Variants of a minibinder against an Actinomycetospora anti-sigma factor antagonist

The target is an anti-sigma factor antagonist from Actinomycetospora.

Target sequence: MADLTISTEHAGDEVVVAVGGDLDYDSHTRLEAAIDAALHSAVGGSPGGLVLDLAAVTYCDSCGLRVLLGAHRRATEVGATFALRGAHGQPARALRLTGLDQVFG

Starting binder sequence: SSKKFAEETLEVIKKMSKEDRKDMLSVFGALKDFAEDYSKEATNKYIDRQVDQLEKSGDNEIAEIIKKYAKKMTLEELKEEAKEIIEYLENN

The two are predicted to dock like this:
Amino acid sequence: MADLTISTEHAGDEVVVAVGGDLDYDSHTRLEAAIDAALHSAVGGSPGGLVLDLAAVTYCDSCGLRVLLGAHRRATEVGATFALRGAHGQPARALRLTGLDQVFG
Amino acid sequence: SSKKFAEETLEVIKKMSKEDRKDMLSVFGALKDFAEDYSKEATNKYIDRQVDQLEKSGDNEIAEIIKKYAKKMTLEELKEEAKEIIEYLENN
């Protein structure tokens, strides 16, 4: 069982949330919390951009995709840009099949 | 009938392998989640992208059904019928 890893780094006006392991039913709540924290990390506001780095993600099912879509929605609501990067293997295939890779753009 | 989207979709899904059904769970899960949280205008743009990707992957029957019905449906209709499809996929 791959442990979920999450690390958050600030790079100028962007916040980068690096994720590793499986995005599924058992792990999605922890990622949701980290994304919410990242979007509320600045005093009195949100960052100008949110980046989810998926390079270390090995698996992503429908629960994981829901979290990614929710992250896009929440970033958009606060006026932050949103980007995914580093997805490969099964997670990239799932994003491509659903068309979500082009939504996140 | 107001349930034609789900009915036609499920007829195609019932012919699929279990592996292909897992792919369809992702597809309809994403559609439902989009319809829950986004405007009809944004959801229609997403539907165009979803159809394009389904055609590229060779899932043309599903792409055709989505193209035929989804933009003409309200967000509530989309959510209800996608939920029915998802429930079938989760139980079969």
């Amino acid at each position: 069982m791959a442990d979920l890893t999450i690390s958050t780094e600030h790079a100028g006006d962007e916040v980068v949330v690096a994720v590793g392991g499986d995005l599924d039913y058992d792990s999605h709540t922890r990622l949701e919390a980290a994304i919410d924290a990242a979007l509320h990390s600045a005093v009195g506001g949100s960052p100008g951009g949110l980046v989810l780095d998926l390079a270390a993600v090995t698996y992503c099912d429908s629960c994981g995709l829901r979290v990614l879509l929710g992250a896009h929605r929440r970033a958009t609501e606060v006026g932050a840009t949103f980007a995914l990067r580093g997805a490969h293997g099964q997670p990239a295939r799932a994003l491509r099949l659903t068309g979500l890779d082009q939504v996140f753009g | 009938s107001s349930k034609k989207f789900a009915e036609e979709t499920l007829e195609v899904i019932k012919k699929m392998s279990k592996e292909d059904r897992k792919d369809m769970l992702s597809v309809f899960g994403a559609l439902k989640d989009f319809a829950e949280d986004y405007s009809k205008e944004a959801t229609n743009k997403y539907i165009d992208r979803q159809v394009d990707q389904l055609e590229k992957s060779g899932d043309n029957e599903i792409a055709e059904i989505i193209k035929k019905y989804a933009k003409k449906m309200t967000l509530e209709e989309l959510k209800e019928e996608a939920k029915e499809i998802i429930e079938y996929l989760e139980n079969n």

All structures and effects on binding described here are computed rather than measured.

The first trial changes Ser57 to Ala in the binder's third helix, and the change is predicted to be affinity-neutral. Serine and alanine both only graze target Leu97. Binder Leu54 comes to rest against that leucine in the variant, but with no evident benefit, so the starting design remains the best so far.

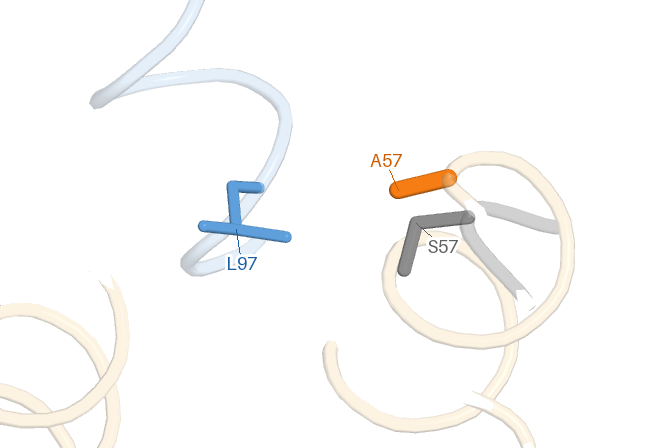
Binder Ser57 to Ala beside target Leu97, with the old side chain in gray, the new one in orange and the target in blue. These views use one predicted model apiece and draw its polar contacts as dashes; the discussion ignores those that don't recur across predictions.

Introduced into the starting design, Val27 to Ala produces a predicted loss in binding. The valine, in the binder's second helix, lies against target Leu97, and alanine is probably too short to cover that hydrophobic side chain. The variant has no reliable placement on the target, so its contacts cannot confirm this. Val27 stays.

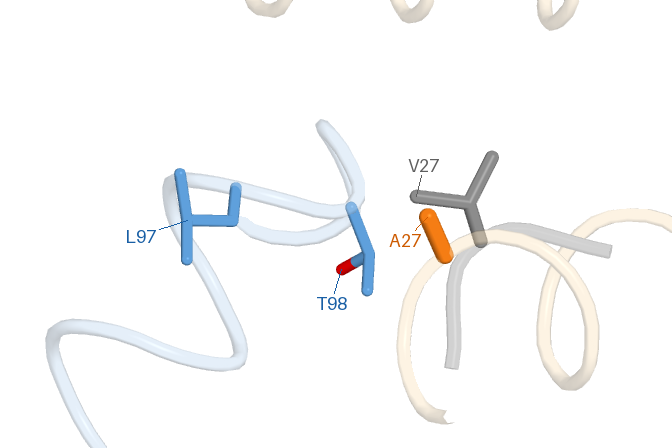
Binder Val27 to Ala, with target Leu97 and Thr98.

The verdict on Tyr38 to Phe is reduced predicted binding. From a binder loop, the tyrosine rests against target Leu69, His72 and Arg73 and forms a hydrogen bond with His72. Phenylalanine keeps the ring but lacks the hydroxyl, which suggests that the bond matters, although how this variant sits on the target is uncertain.

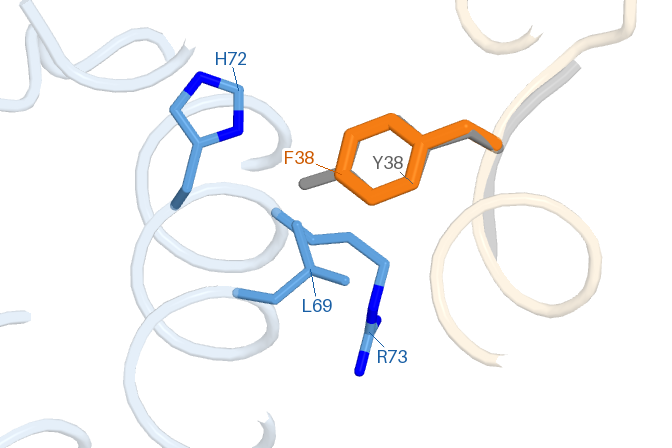
Binder Tyr38 to Phe, with target Leu69, His72 and Arg73.

The next trial, Tyr38 to Trp, is computed to be affinity-reducing. No dependable bound arrangement emerges. Tryptophan is aromatic and can donate a hydrogen bond, but its larger ring and differently placed donor may be unable to reproduce the fit of tyrosine against target His72.

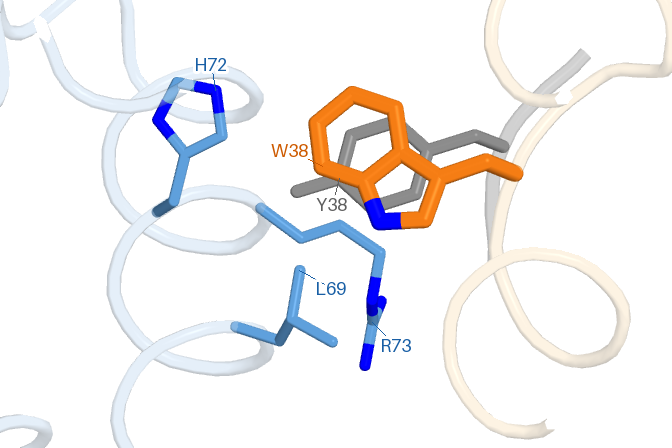
Binder Tyr38 to Trp, with target Leu69, His72 and Arg73.

Made in the same starting design, Tyr38 to Leu lowers modelled binding. The binder's position is again uncertain. Leucine could in principle offer hydrophobic contact to target Leu69, but it has neither the flat ring nor the polar tip of tyrosine.

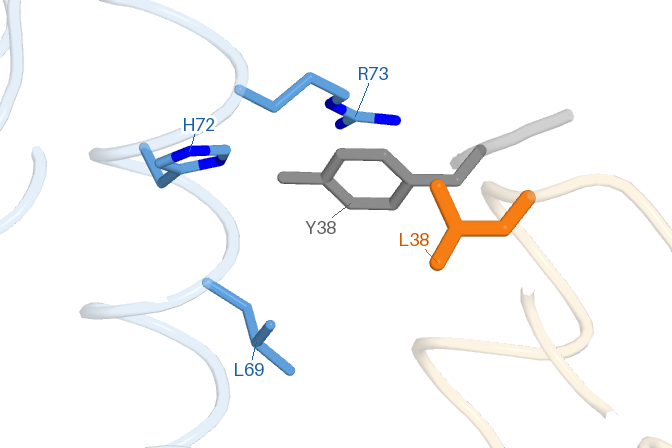
Binder Tyr38 to Leu, with target Leu69, His72 and Arg73.

For Tyr38 to Ile, the verdict is weaker predicted binding, also without a trustworthy model of the complex. Isoleucine is shorter than tyrosine and branches close to the backbone. Since aromatic and aliphatic replacements alike fall short, the site seems to need the ring and hydroxyl together, and Tyr38 is kept.

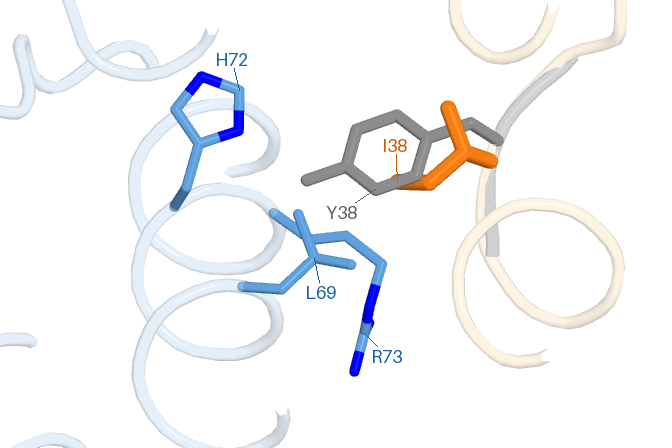
Binder Tyr38 to Ile, laid onto the earlier design's pose, with target Leu69, His72 and Arg73.

Gln50 to Tyr, in the binder's third helix, is predicted to reduce affinity. The glutamine only brushes target Thr98. There may be too little room here for a rigid ring, but the variant cannot be placed with confidence and the cause remains open. Gln50 stays.

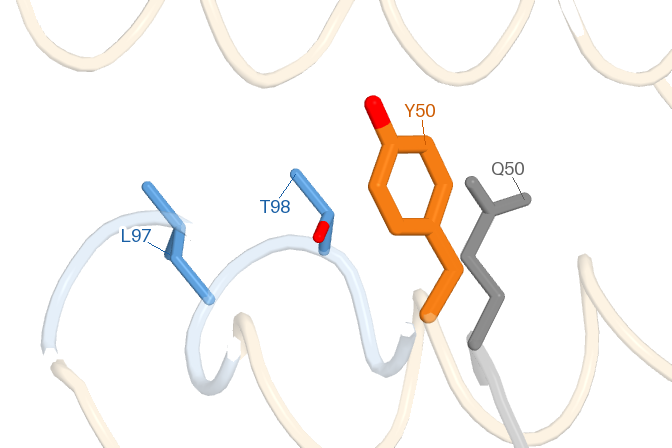
Binder Gln50 to Tyr, with target Leu97 and Thr98.

Introduced into the starting design, Arg49 to Ile produces a large gain in predicted binding. The arginine, also in the third helix, leans on target Gln102. Isoleucine keeps that contact and adds one with Gly99 in a target loop. Glycine leaves its backbone exposed, and a compact, uncharged side chain plausibly settles against it better than a long, charged one. This variant becomes the best design so far.

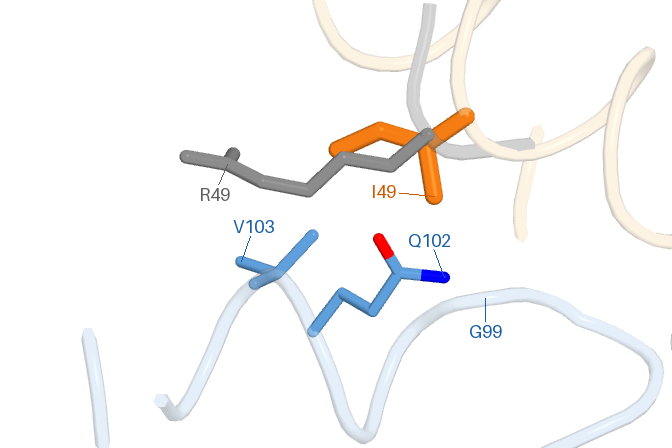
Binder Arg49 to Ile, with target Gly99, Gln102 and Val103.

The verdict on Ser26 to Leu is improved predicted binding. From the binder's second helix, serine scarcely reaches target Ser62, Leu65 and Thr98, whereas leucine fits against target Asp61, Ser62, Leu65 and Ala94. The larger nonpolar side chain appears to fill a partly hydrophobic space that serine leaves open. Leu26 is carried forward with Ile49.

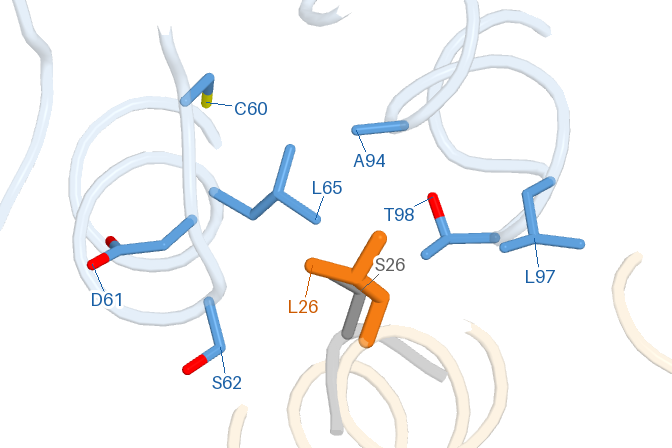
Binder Ser26 to Leu, with target residues including Asp61, Ser62, Leu65 and Ala94.

Asp33 to Arg, further along the second helix, is computed to be affinity-reducing. The aspartate lies against target Arg66. Arginine keeps that contact and also reaches target Leu69, but it brings a positive charge close to that of Arg66. Repulsion probably outweighs the added packing, and Asp33 is retained.

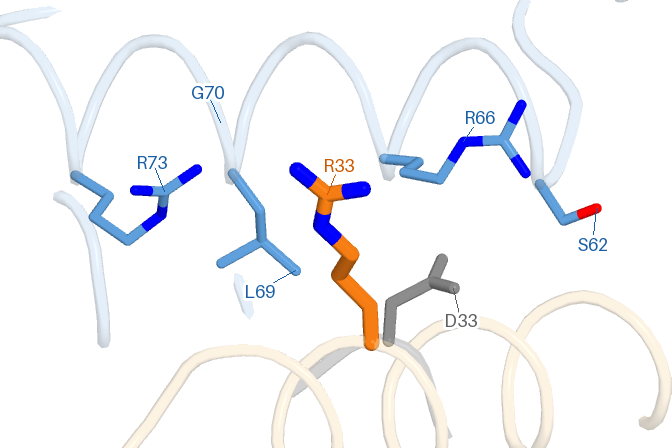
Binder Asp33 to Arg, with target residues including Arg66 and Leu69.

Introduced into the best design so far, Ile49 to Thr produces essentially no net change in predicted binding. Threonine meets target Gly99 and Gln102 just as isoleucine does. Both are uncharged and branch near the backbone, so the earlier gain may owe more to compact shape or the removal of arginine than to hydrophobicity. Ile49 stays.

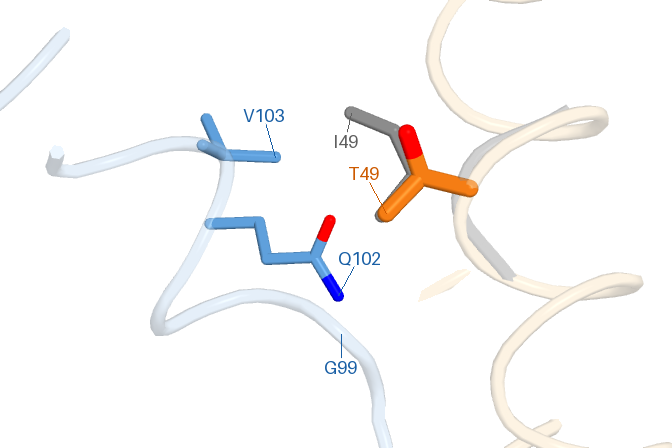
Binder Ile49 to Thr, with target Gly99, Gln102 and Val103.

The verdict on Leu26 to Val is reduced binding in the prediction. Valine still touches target Leu65 and picks up Thr98, but gives up target Asp61, Ser62 and Ala94. With serine also worse than leucine, the position seems to require reach as well as nonpolar character. Leu26 is kept.

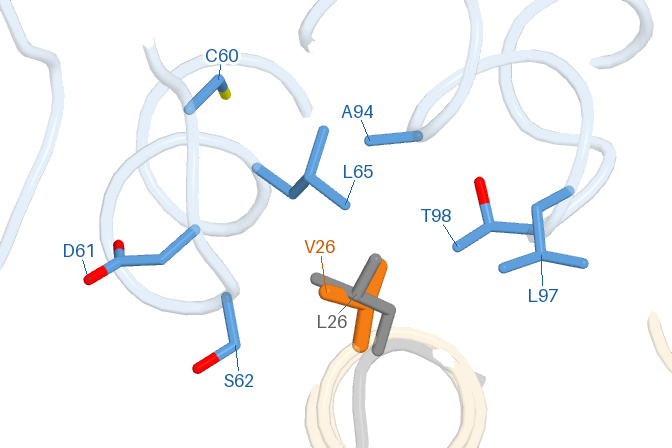
Binder Leu26 to Val, with target residues including Asp61, Ser62, Leu65, Ala94 and Thr98.

Asp33 to Phe is modelled as affinity-neutral. The ring keeps the contact with target Arg66 and adds target Ser62, which binder Leu26 no longer touches. Meanwhile binder Glu36 forms a salt bridge with Arg66. These exchanges may simply cancel, and the change is not carried forward.

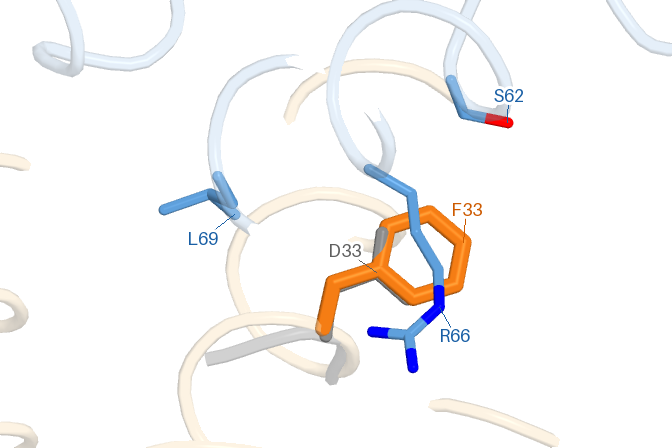
Binder Asp33 to Phe, with target Ser62, Arg66 and Leu69.

Placed in the best design so far, Phe34 to Tyr leaves expected binding about the same. Either ring extends from the second helix to target Leu69 and Val103. The added hydroxyl appears to be tolerated without finding a partner on the target, so Phe34 remains.

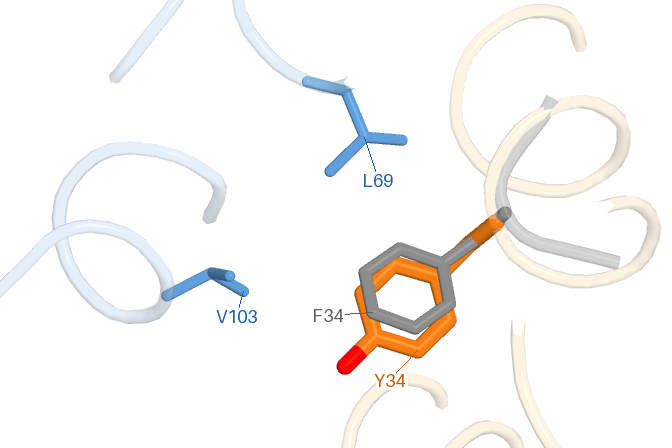
Binder Phe34 to Tyr, with target Leu69 and Val103.

For Asp37 to Phe, at the end of the second helix, the verdict is stronger predicted binding. In the best design so far, the aspartate rests on target Arg73 without the salt bridge it makes in the starting design. Phenylalanine spreads across target Arg66, Leu69, Gly70 and Arg73, probably using the room above the glycine and the nonpolar stems of the arginines. Binder Asp33 and Glu36 also gain salt bridges to Arg66, while binder Lys32 brings a like charge near it, so the benefit may not come from ring packing alone. Phe37 is carried forward.

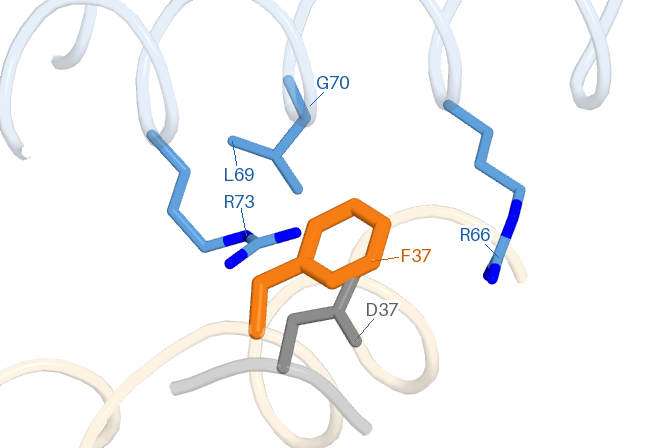
Binder Asp37 to Phe, with target Arg66, Leu69, Gly70 and Arg73.

Ser57 to Val is predicted to be neutral for affinity. Like serine and alanine, valine only skims target Leu97, suggesting that the position is too peripheral for small side chains to matter. Binder Gln53 gains a hydrogen bond to the backbone of target Arg96, with no clear advantage. Ser57 stays.

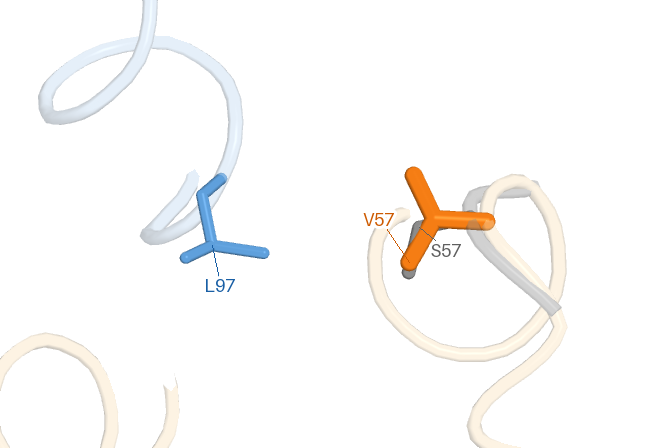
Binder Ser57 to Val, with target Leu97.

Introduced into the best design so far, Tyr46 to Arg produces a large loss in predicted binding. The tyrosine, in the third helix, hydrogen bonds to the backbone of target Thr98 and lies against target Leu100 and Val103. Arginine preserves the bond and the Val103 contact but loses Leu100, which binder Phe34 now touches. A hydrogen bond from binder Tyr38 also moves from the backbone of target Arg73 to that of Leu69. The likely cost is the exchange of a ring for a charge on a hydrophobic patch, and Tyr46 is kept.

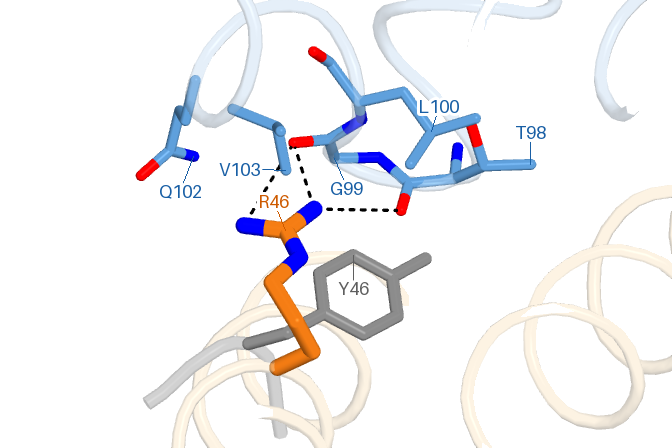
Binder Tyr46 to Arg, with target residues including Thr98, Leu100 and Val103.

The best design overall combines Ser26 to Leu, Asp37 to Phe and Arg49 to Ile. It is predicted to bind far better than the starting design, and its interface is modelled with confidence.

Final binder sequence: SSKKFAEETLEVIKKMSKEDRKDMLLVFGALKDFAEFYSKEATNKYIDIQVDQLEKSGDNEIAEIIKKYAKKMTLEELKEEAKEIIEYLENN

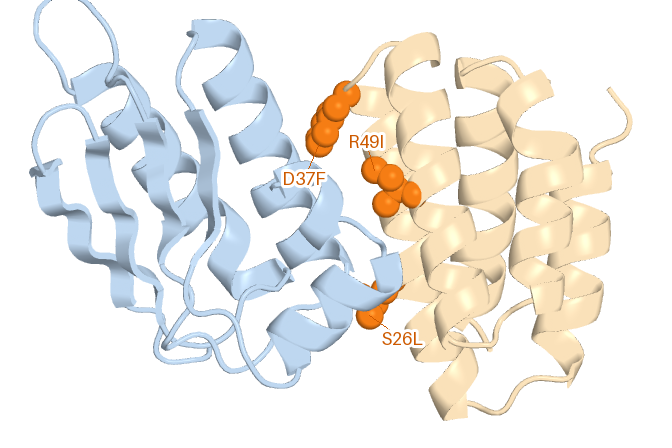
The whole final complex, with the target in pale blue, the binder in pale orange and binder Leu26, Phe37 and Ile49 as orange spheres.

The predictions favor a binder that covers this target's nonpolar surface with side chains of well-matched size. On the second helix, that means the reach of leucine at position 26, toward target Leu65 and Ala94, and valine rather than alanine at 27, against target Leu97. Phenylalanine or tyrosine serves at binder position 34, and phenylalanine at 37 suits the surface around target Gly70. On the third helix, position 49 does best with a compact, uncharged residue such as isoleucine or threonine against target Gly99 and Gln102.

Tyrosine is favored at binder positions 38 and 46, where it combines packing with hydrogen bonds to target His72 and the Thr98 backbone, respectively. Acidic residues complement the target's arginines, with binder Asp23 meeting Arg93 and binder Asp33 and Glu36 meeting Arg66, though only position 33 is varied and it also accepts phenylalanine. The predictions argue against shortening binder residues 26 or 27, replacing Tyr38, putting tyrosine at 50, and placing arginine at 33, 46 or 49.